# Side-chain changes in a minibinder against a NusB/RsmB/TIM44 domain-containing protein

Target sequence: MFRIKYSREVALKLLYLIDANHIVDADPGELLQENAVFFKGLNDVESGYVFKILEQILASRNEIDEAISDRLIGWRFSRLNVIERNLLRLGVAESRFNDQRAVIIDDIVRMAKKYGDLDSFRIVNAVLDKVIP

Starting binder sequence: MSEAEKKIRKIAEKIAEIAEKRGGNLSEEVAAYYANAIYVLMLSLKGNYSEEEIKRRRKKALALFGLPELDEFLDE

Structure prediction before any mutation:
């Protein structure tokens, strides 16, 4: 069984920790292992999916952030909160190996509504619609 | 030890306690990552939002981390 939405939530949590702690050389496998107590029954397929998302972002963060920044109309990248910028990073990274664009954007918007500010989902939806081909 | 470092340490100790109650072990380093993330969030909200808005945003972050037990602890 593959709970892909759960994998995205786990990825967001770990991206938050990386971001807030300014971790530049994180090991995705080590992060998953060290945080296992907080992940309910994360199986091998699900952890592998999280690994792929984190690997993309850690390898290409500057490129991903620039792509996001180029699509921010009326907002500066530095004005995005931790949830917003990491949801955008998540969506861009996942889109590089998963071609289900509409499904990715819908689930990222769901998480923006759940974890973000009142208007976070609007910003996230608008930017991802433009940056994911 | 600074006041920030003391507060981060108290939060980290509480997080380690929560992890232990769930039958797991959390290294001091990982507990500190969570504590720092929460402390930085609280600083970023201070002075920018009403008390009600700060509590709501904090609850959302704690839910993402799986640490709802911290909400009352942080109300100091």
């Amino acid at each position: 069984m593959f709970r892909i939405k759960y994998s995205r939530e786990v990825a967001l949590k770990l991206l938050y920790l990386i971001d807030a702690n300014h971790i530049v050389d994180a090991d995705p496998g080590e992060l998953l292992q060290e945080n296992a107590v907080f992940f309910k029954g994360l199986n091998d397929v699900e952890s592998g999916y999280v690994f792929k998302i984190l690997e993309q972002i850690l390898a290409s963060r500057n490129e991903i952030d620039e792509a996001i920044s180029d699509r921010l109309i009326g907002w500066r990248f530095s004005r995005l909160n931790v949830i917003e910028r990491n949801l955008l990073r998540l969506g861009v990274a996942e889109s590089r190996f998963n071609d289900q664009r509409a499904v990715i954007i819908d689930d990222i918007v769901r998480m923006a509504k759940k974890y973000g500010d009142l208007d976070s989902f609007r910003i996230v939806n608008a930017v991802l619609d433009k940056v994911i081909p | 030890m600074s006041e920030a470092e003391k507060k981060i340490r108290k939060i980290a100790e509480k997080i380690a306690e929560i992890a232990e109650k769930r039958g797991g072990n959390l290294s001091e380093e990982v507990a500190a990552y969570y504590a720092n993330a929460i402390y930085v969030l609280m600083l970023s909200l201070k002075g920018n939002y009403s008390e009600e808005e700060i509590k709501r945003r904090r609850k959302k972050a704690l839910a993402l981390f799986g640490l709802p037990e911290l909400d009352e602890f942080l109300d100091e």

The target was a NusB/RsmB/TIM44 domain-containing protein from a Candidatus Aminicenantes bacterium, possibly a single domain of it. The site was mostly helical. Target L12, Y16, L17, V37, F38 and Y115 offered nonpolar surface, interspersed with the polar K13, N21, E34 and N35, while D117 lay in a loop. The 76-residue binder met this surface mainly through its second and third helices, with further contacts from its first helix and loops.

All structures and effects on binding described here were computed, and none was measured. Each design was built from and compared with the working design, the best one up to that point.

## Design 1: A37→V/L64→R

Binder A37, in helix 2, rested against target Y16, and binder L64, in helix 3, packed on target L12, K13 and Y115. With valine and arginine in their places, predicted affinity decreased sharply.

The complex could not be modelled with confidence, so no new contacts could be assigned. Arginine may have brought charge into a largely nonpolar patch beside target K13, and the branched valine may have lacked room.

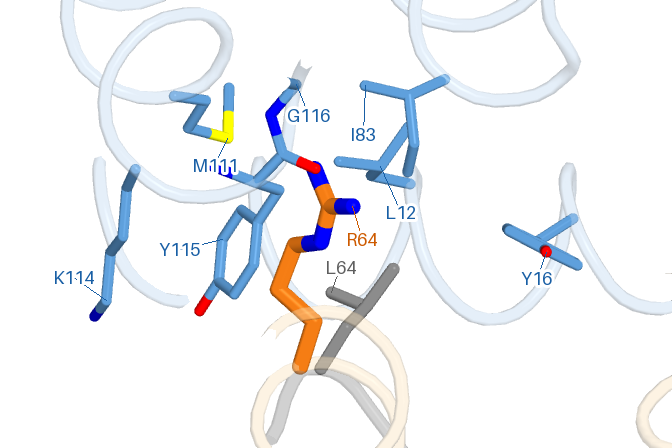
L64→R near target L12, Y16 and Y115, with the variant laid onto the earlier pose; the old side chain is gray, the new one orange and target residues blue. In every panel, a dashed line is a polar contact in that particular model; the discussion ignores those that don't recur across predictions.

## Design 2: A19→W/L67→F

Binder A19, in helix 1, touched target V37 and F38, and the binder's loop residue L67 also lay against F38. Making both aromatic caused a large decrease in predicted affinity.

The rings kept the same partners, but binder R22 lost target F38 and binder L64 lost target K13. The added bulk probably disturbed the surrounding packing.

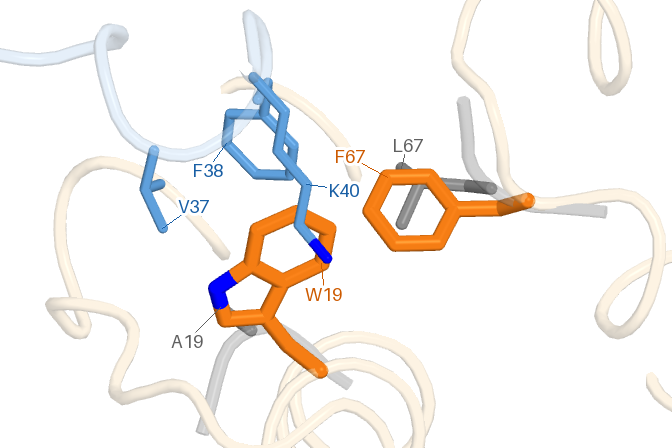
A19→W and L67→F beside target V37 and F38.

## Design 3: Y34→W/L67→A

Binder Y34, in helix 2, hydrogen-bonded to target K13 and N35 and packed on L17 and F38. It became tryptophan, while binder L67, against target F38, became alanine. Predicted affinity decreased.

Tryptophan kept the hydrogen bond to target N35 but not the one to K13, and alanine made no lasting contact. Either the altered ring or the reduced cover over target F38 could have been responsible.

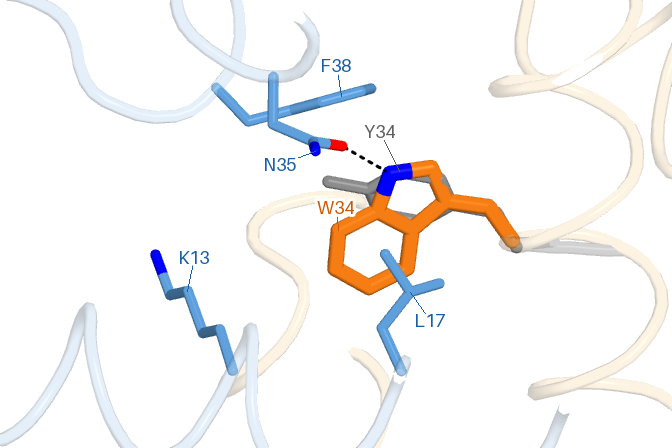
Y34→W among target K13, L17, N35 and F38.

## Design 4: L64→I/F65→M

These neighbours in binder helix 3 covered adjoining patches: L64 touched target L12, K13 and Y115, and F65 touched K13, Y16 and L17. Both replacements were hydrophobic. The result was a steep decrease in predicted affinity.

Isoleucine no longer reached target L12, and methionine stopped packing on K13, although its backbone hydrogen bond survived. Shape seemed to matter here as well as hydrophobicity.

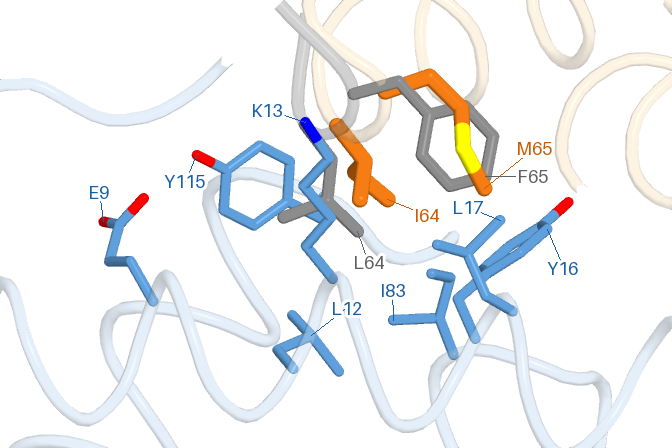
L64→I and F65→M against target L12, K13, Y16, L17 and Y115.

## Design 5: N36→D/Y49→R

Binder N36, in helix 2, hydrogen-bonded to target N21, while the binder's loop residue Y49 only grazed target D117. When both became charged, predicted affinity decreased greatly.

Arginine formed a salt bridge with target D117, but aspartate lost the bond to N21, and binder K60 lost its hold on target Y115 and G116. Unlike asparagine, an aspartate side chain normally cannot donate a hydrogen bond, and the new salt bridge apparently did not offset the losses.

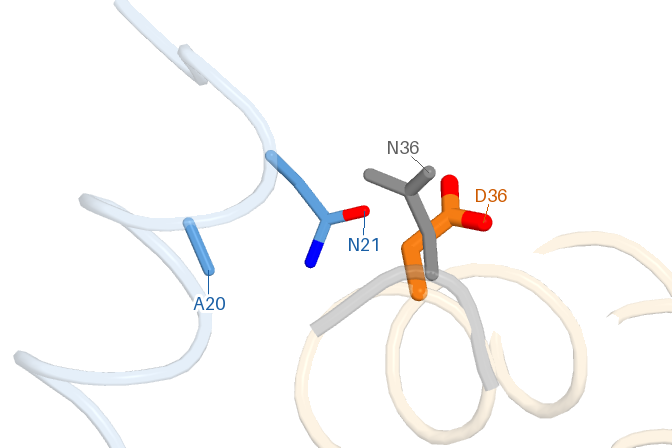
N36→D next to target A20 and N21.

## Design 6: Y34→R/L64→N

Binder Y34 lay among target K13, L17, N35 and F38, and binder L64 against L12, K13 and Y115. Arginine and asparagine replaced them, and a large decrease in predicted affinity followed.

No reliable binding arrangement emerged. Putting strongly polar side chains at two packing positions probably removed too much nonpolar contact.

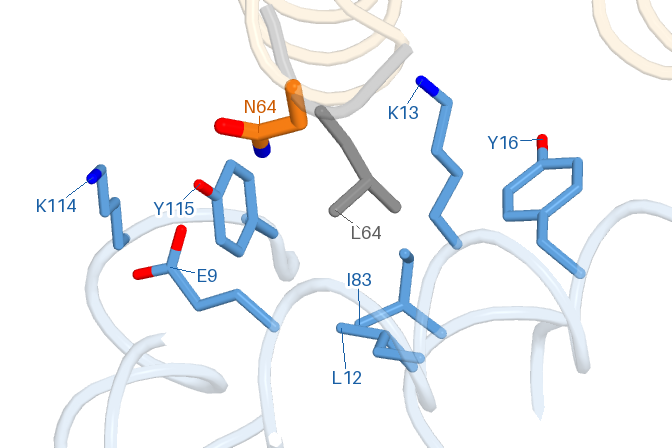
L64→N near target L12, K13 and Y115, with the variant laid onto the earlier pose.

## Design 7: N25→K/G66→S

Both changes fell in binder loops, where N25 had no persistent target contact and G66 just brushed target F38. Predicted affinity increased, and this became the working design.

Serine packed on target F38 and hydrogen-bonded to its backbone, while lysine stayed clear of the target. A small hydroxyl group suits an available backbone partner, making serine the more obvious explanation, though it was never tested alone.

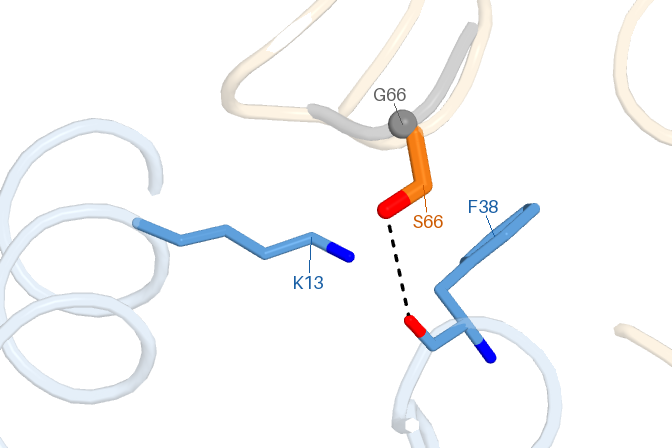
G66→S with target K13 and F38.

## Design 8: I15→V

Binder I15, in helix 1, made only glancing contact with target F38. Shortening it to valine left predicted affinity essentially unchanged, and the working design stood.

Valine was equally marginal, suggesting that the deleted methyl group had contributed little.

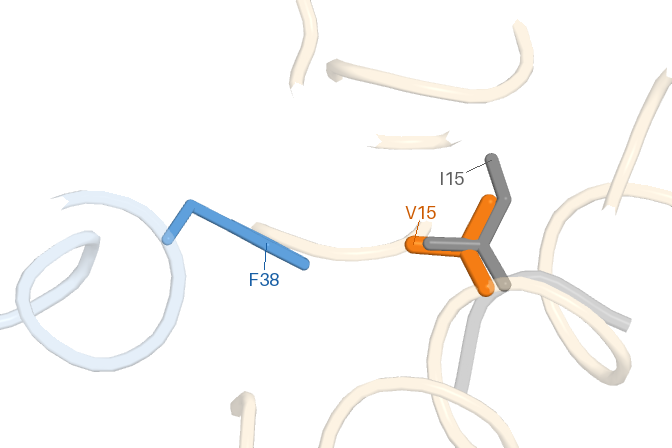
I15→V near target F38.

## Design 9: L41→F/K46→E

Binder L41, in helix 2, skimmed target Y16, and the binder's loop residue K46 had no regular partner on the target. With phenylalanine and glutamate there, predicted affinity stayed about level, so neither was kept.

Phenylalanine packed on target Y16 and I83, and its backbone hydrogen-bonded to Y16; glutamate remained out of contact. Binder K60, however, lost target Y115 and G116, so gains and losses may have cancelled.

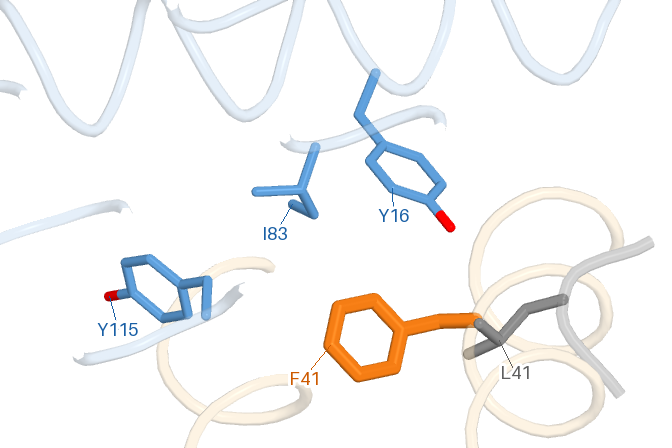
L41→F near target Y16, I83 and Y115.

## Design 10: K21→E/A61→L

Neither binder K21, in helix 1, nor binder A61, in helix 3, consistently touched the target. Changing them to glutamate and leucine brought an increase in predicted affinity, and both were carried forward.

Leucine reached target Y16, while glutamate made no steady contact. A few contacts faded, including those of binder Y34 with target K13. Filling space beside the target's tyrosine ring plausibly helped, but the charge reversal could also have contributed.

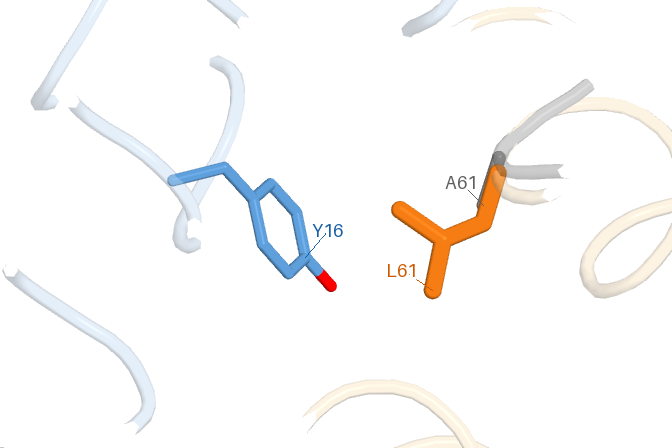
A61→L beside target Y16.

## Design 11: Y33→V/Y34→F

In binder helix 2, Y33 packed on target N21 and I23, and Y34 packed on L17, N35 and F38 while hydrogen-bonding to N35. With valine and phenylalanine substituted, predicted affinity decreased markedly.

Valine touched target L17 and N21 but fell short of I23. Phenylalanine retained the packing but had no hydroxyl for target N35. Binder K60 and L61 also lost contacts, so the damage seemed to spread to helix 3.

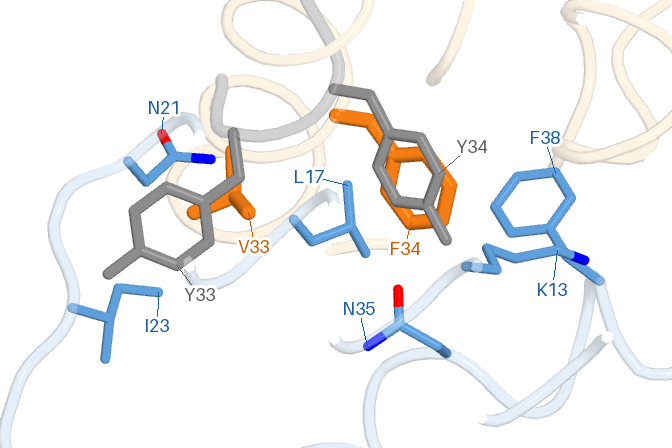
Y33→V and Y34→F with target L17, N21, I23, N35 and F38.

## Design 12: A19→I

Binder A19 now packed on target V37 alone. Isoleucine at this position decreased predicted affinity.

It touched both target V37 and F38, but binder R22 lost F38 and binder L26 lost V37. As with tryptophan in design 2, a larger residue appeared to gain its place at its neighbours' expense.

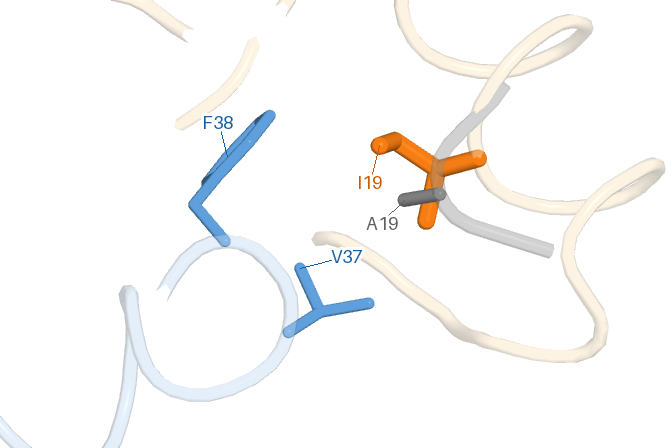
A19→I against target V37 and F38.

## Design 13: A37→M/R57→V

Binder A37 sat against target Y16, and binder R57, in helix 3, formed a salt bridge with target D117. Exchanging them for methionine and valine produced a severe decrease in predicted affinity.

Methionine extended to target L17, while valine lost touch with the target. The missing salt bridge and crowding at binder position 37 were both plausible causes.

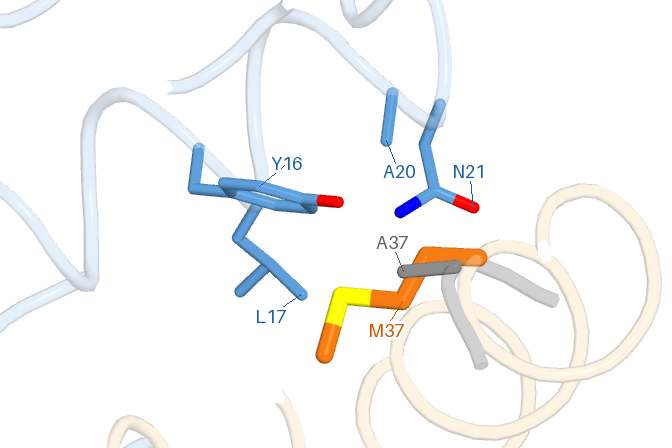
A37→M with target Y16, L17, A20 and N21.

## Design 14: L61→H

Binder L61 packed on target Y16. Histidine made no appreciable difference to predicted affinity, and leucine was retained.

The imidazole hydrogen-bonded to target Y16 and packed on it and I83, while binder A37 lost its contact with Y16. The position evidently accepted either an aliphatic side chain or a polar ring.

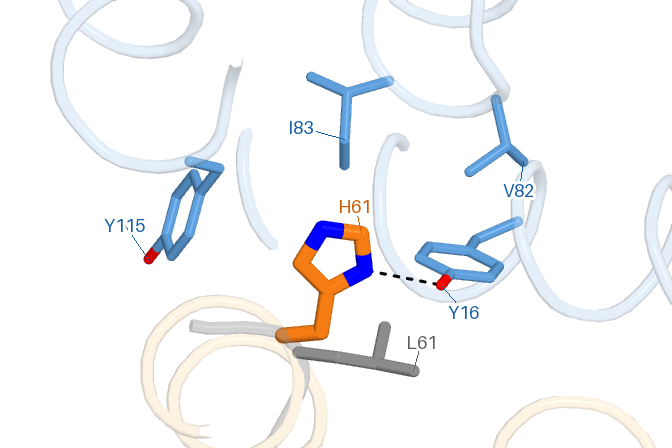
L61→H near target Y16, I83 and Y115.

## Design 15: L64→F/P68→D

Binder L64 now touched target L12, K13, Y16 and Y115, whereas P68, in binder helix 4, had no stable contact. After the changes to phenylalanine and aspartate, predicted affinity was much the same, and the working design stayed.

Phenylalanine kept all of leucine's partners and added target I83, though binder F65 stopped packing on K13. Aspartate stayed off the interface. The patch seemed able to accommodate a larger hydrophobic residue.

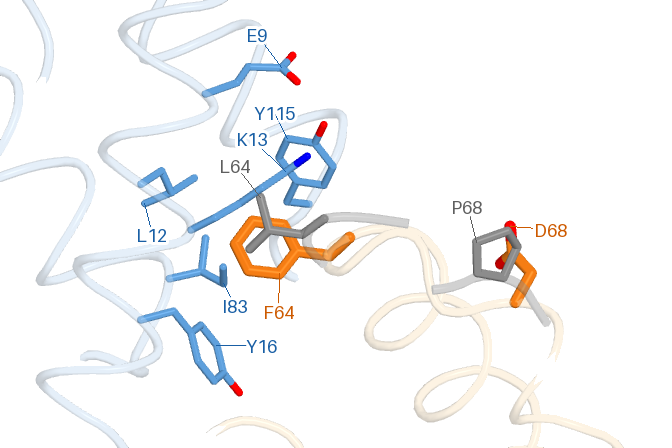
L64→F and P68→D, shown with target L12, K13, Y16, I83 and Y115.

## Design 16: L41→F

Binder L41, still only skimming target Y16, was changed to phenylalanine alone. Predicted affinity increased, giving a new working design.

The ring made only slight contact with target Y16, and no new contacts accounted for the gain. Better packing within the binder was one possibility. The contrast with design 9 could reflect the absence of K46→E or the changes adopted since, including nearby binder L61.

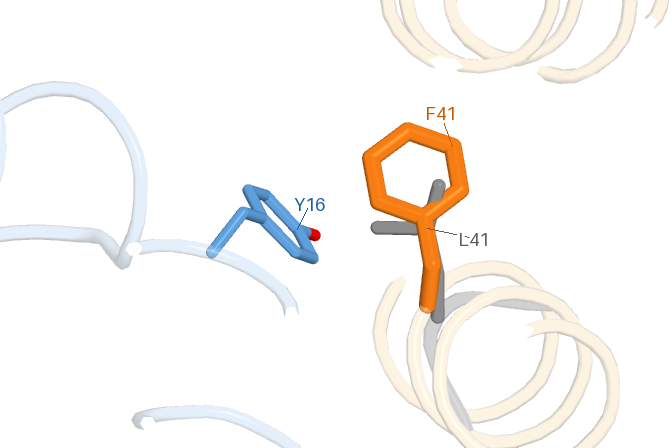
L41→F beside target Y16.

## Design 17: I15→V/A37→M

Binder I15 was at the edge of target F38, and binder A37 packed on target Y16. With valine and methionine installed, there was a decrease in predicted affinity.

Methionine touched target Y16, L17 and A20, but binder F65 lost L17. Since I15→V had been neutral in design 8, methionine was the likelier cause, perhaps through crowding. The larger decrease in design 13 hinted that binder R57 mattered too, although the backgrounds differed.

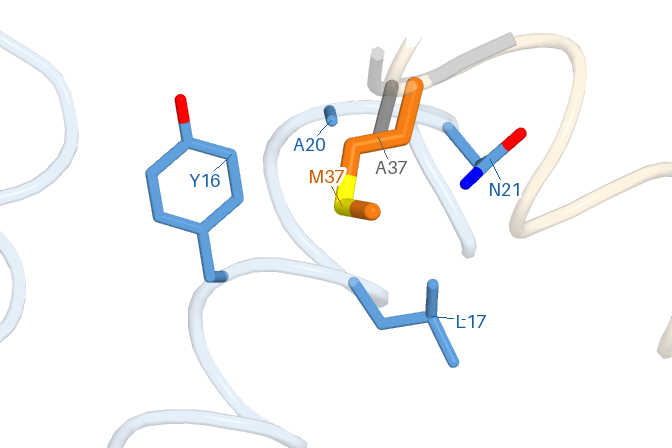
A37→M among target Y16, L17, A20 and N21.

## The final design

Design 16 was the best overall, carrying K21→E/N25→K/L41→F/A61→L/G66→S. Its interface was modelled confidently, and its predicted affinity showed a large increase over the start.

Final binder sequence: MSEAEKKIRKIAEKIAEIAEERGGKLSEEVAAYYANAIYVFMLSLKGNYSEEEIKRRRKKLLALFSLPELDEFLDE

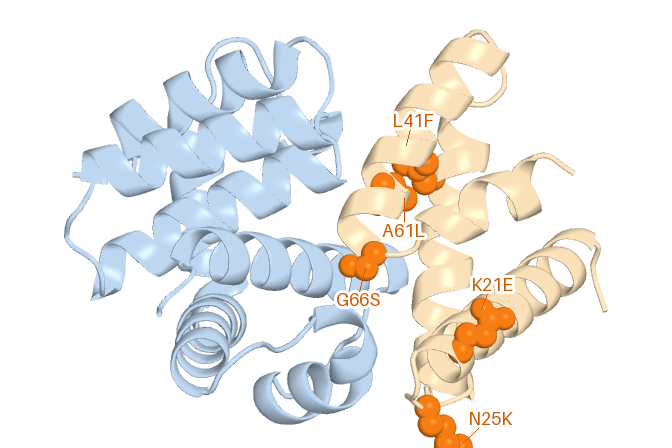
The final complex, with the target pale blue, the binder pale orange and the side chains that differ from the start as orange spheres.

## What the predictions favor at this site

The predictions favor a hydrophobic centre over target L12, Y16, L17 and Y115, supplied by leucine or phenylalanine at binder 64, phenylalanine at 65 and leucine or histidine at 61. Phenylalanine at binder 41 helped in the final background. Around target F38, they favor tyrosine at binder 34, which also bonds to target N35, with serine at 66 and leucine at 67.

At the rim, the favored design kept binder Y33 and N36 on target N21, R57 paired with target D117, and K60 on target Y115 and G116. Most of these preferences rest on paired changes, so individual contributions remain uncertain.

The predictions argue against enlarging the alanines at binder 19 and 37, placing strongly polar residues at 64, or replacing the tyrosine at 34. New contacts that displaced existing ones often brought no increase in predicted affinity.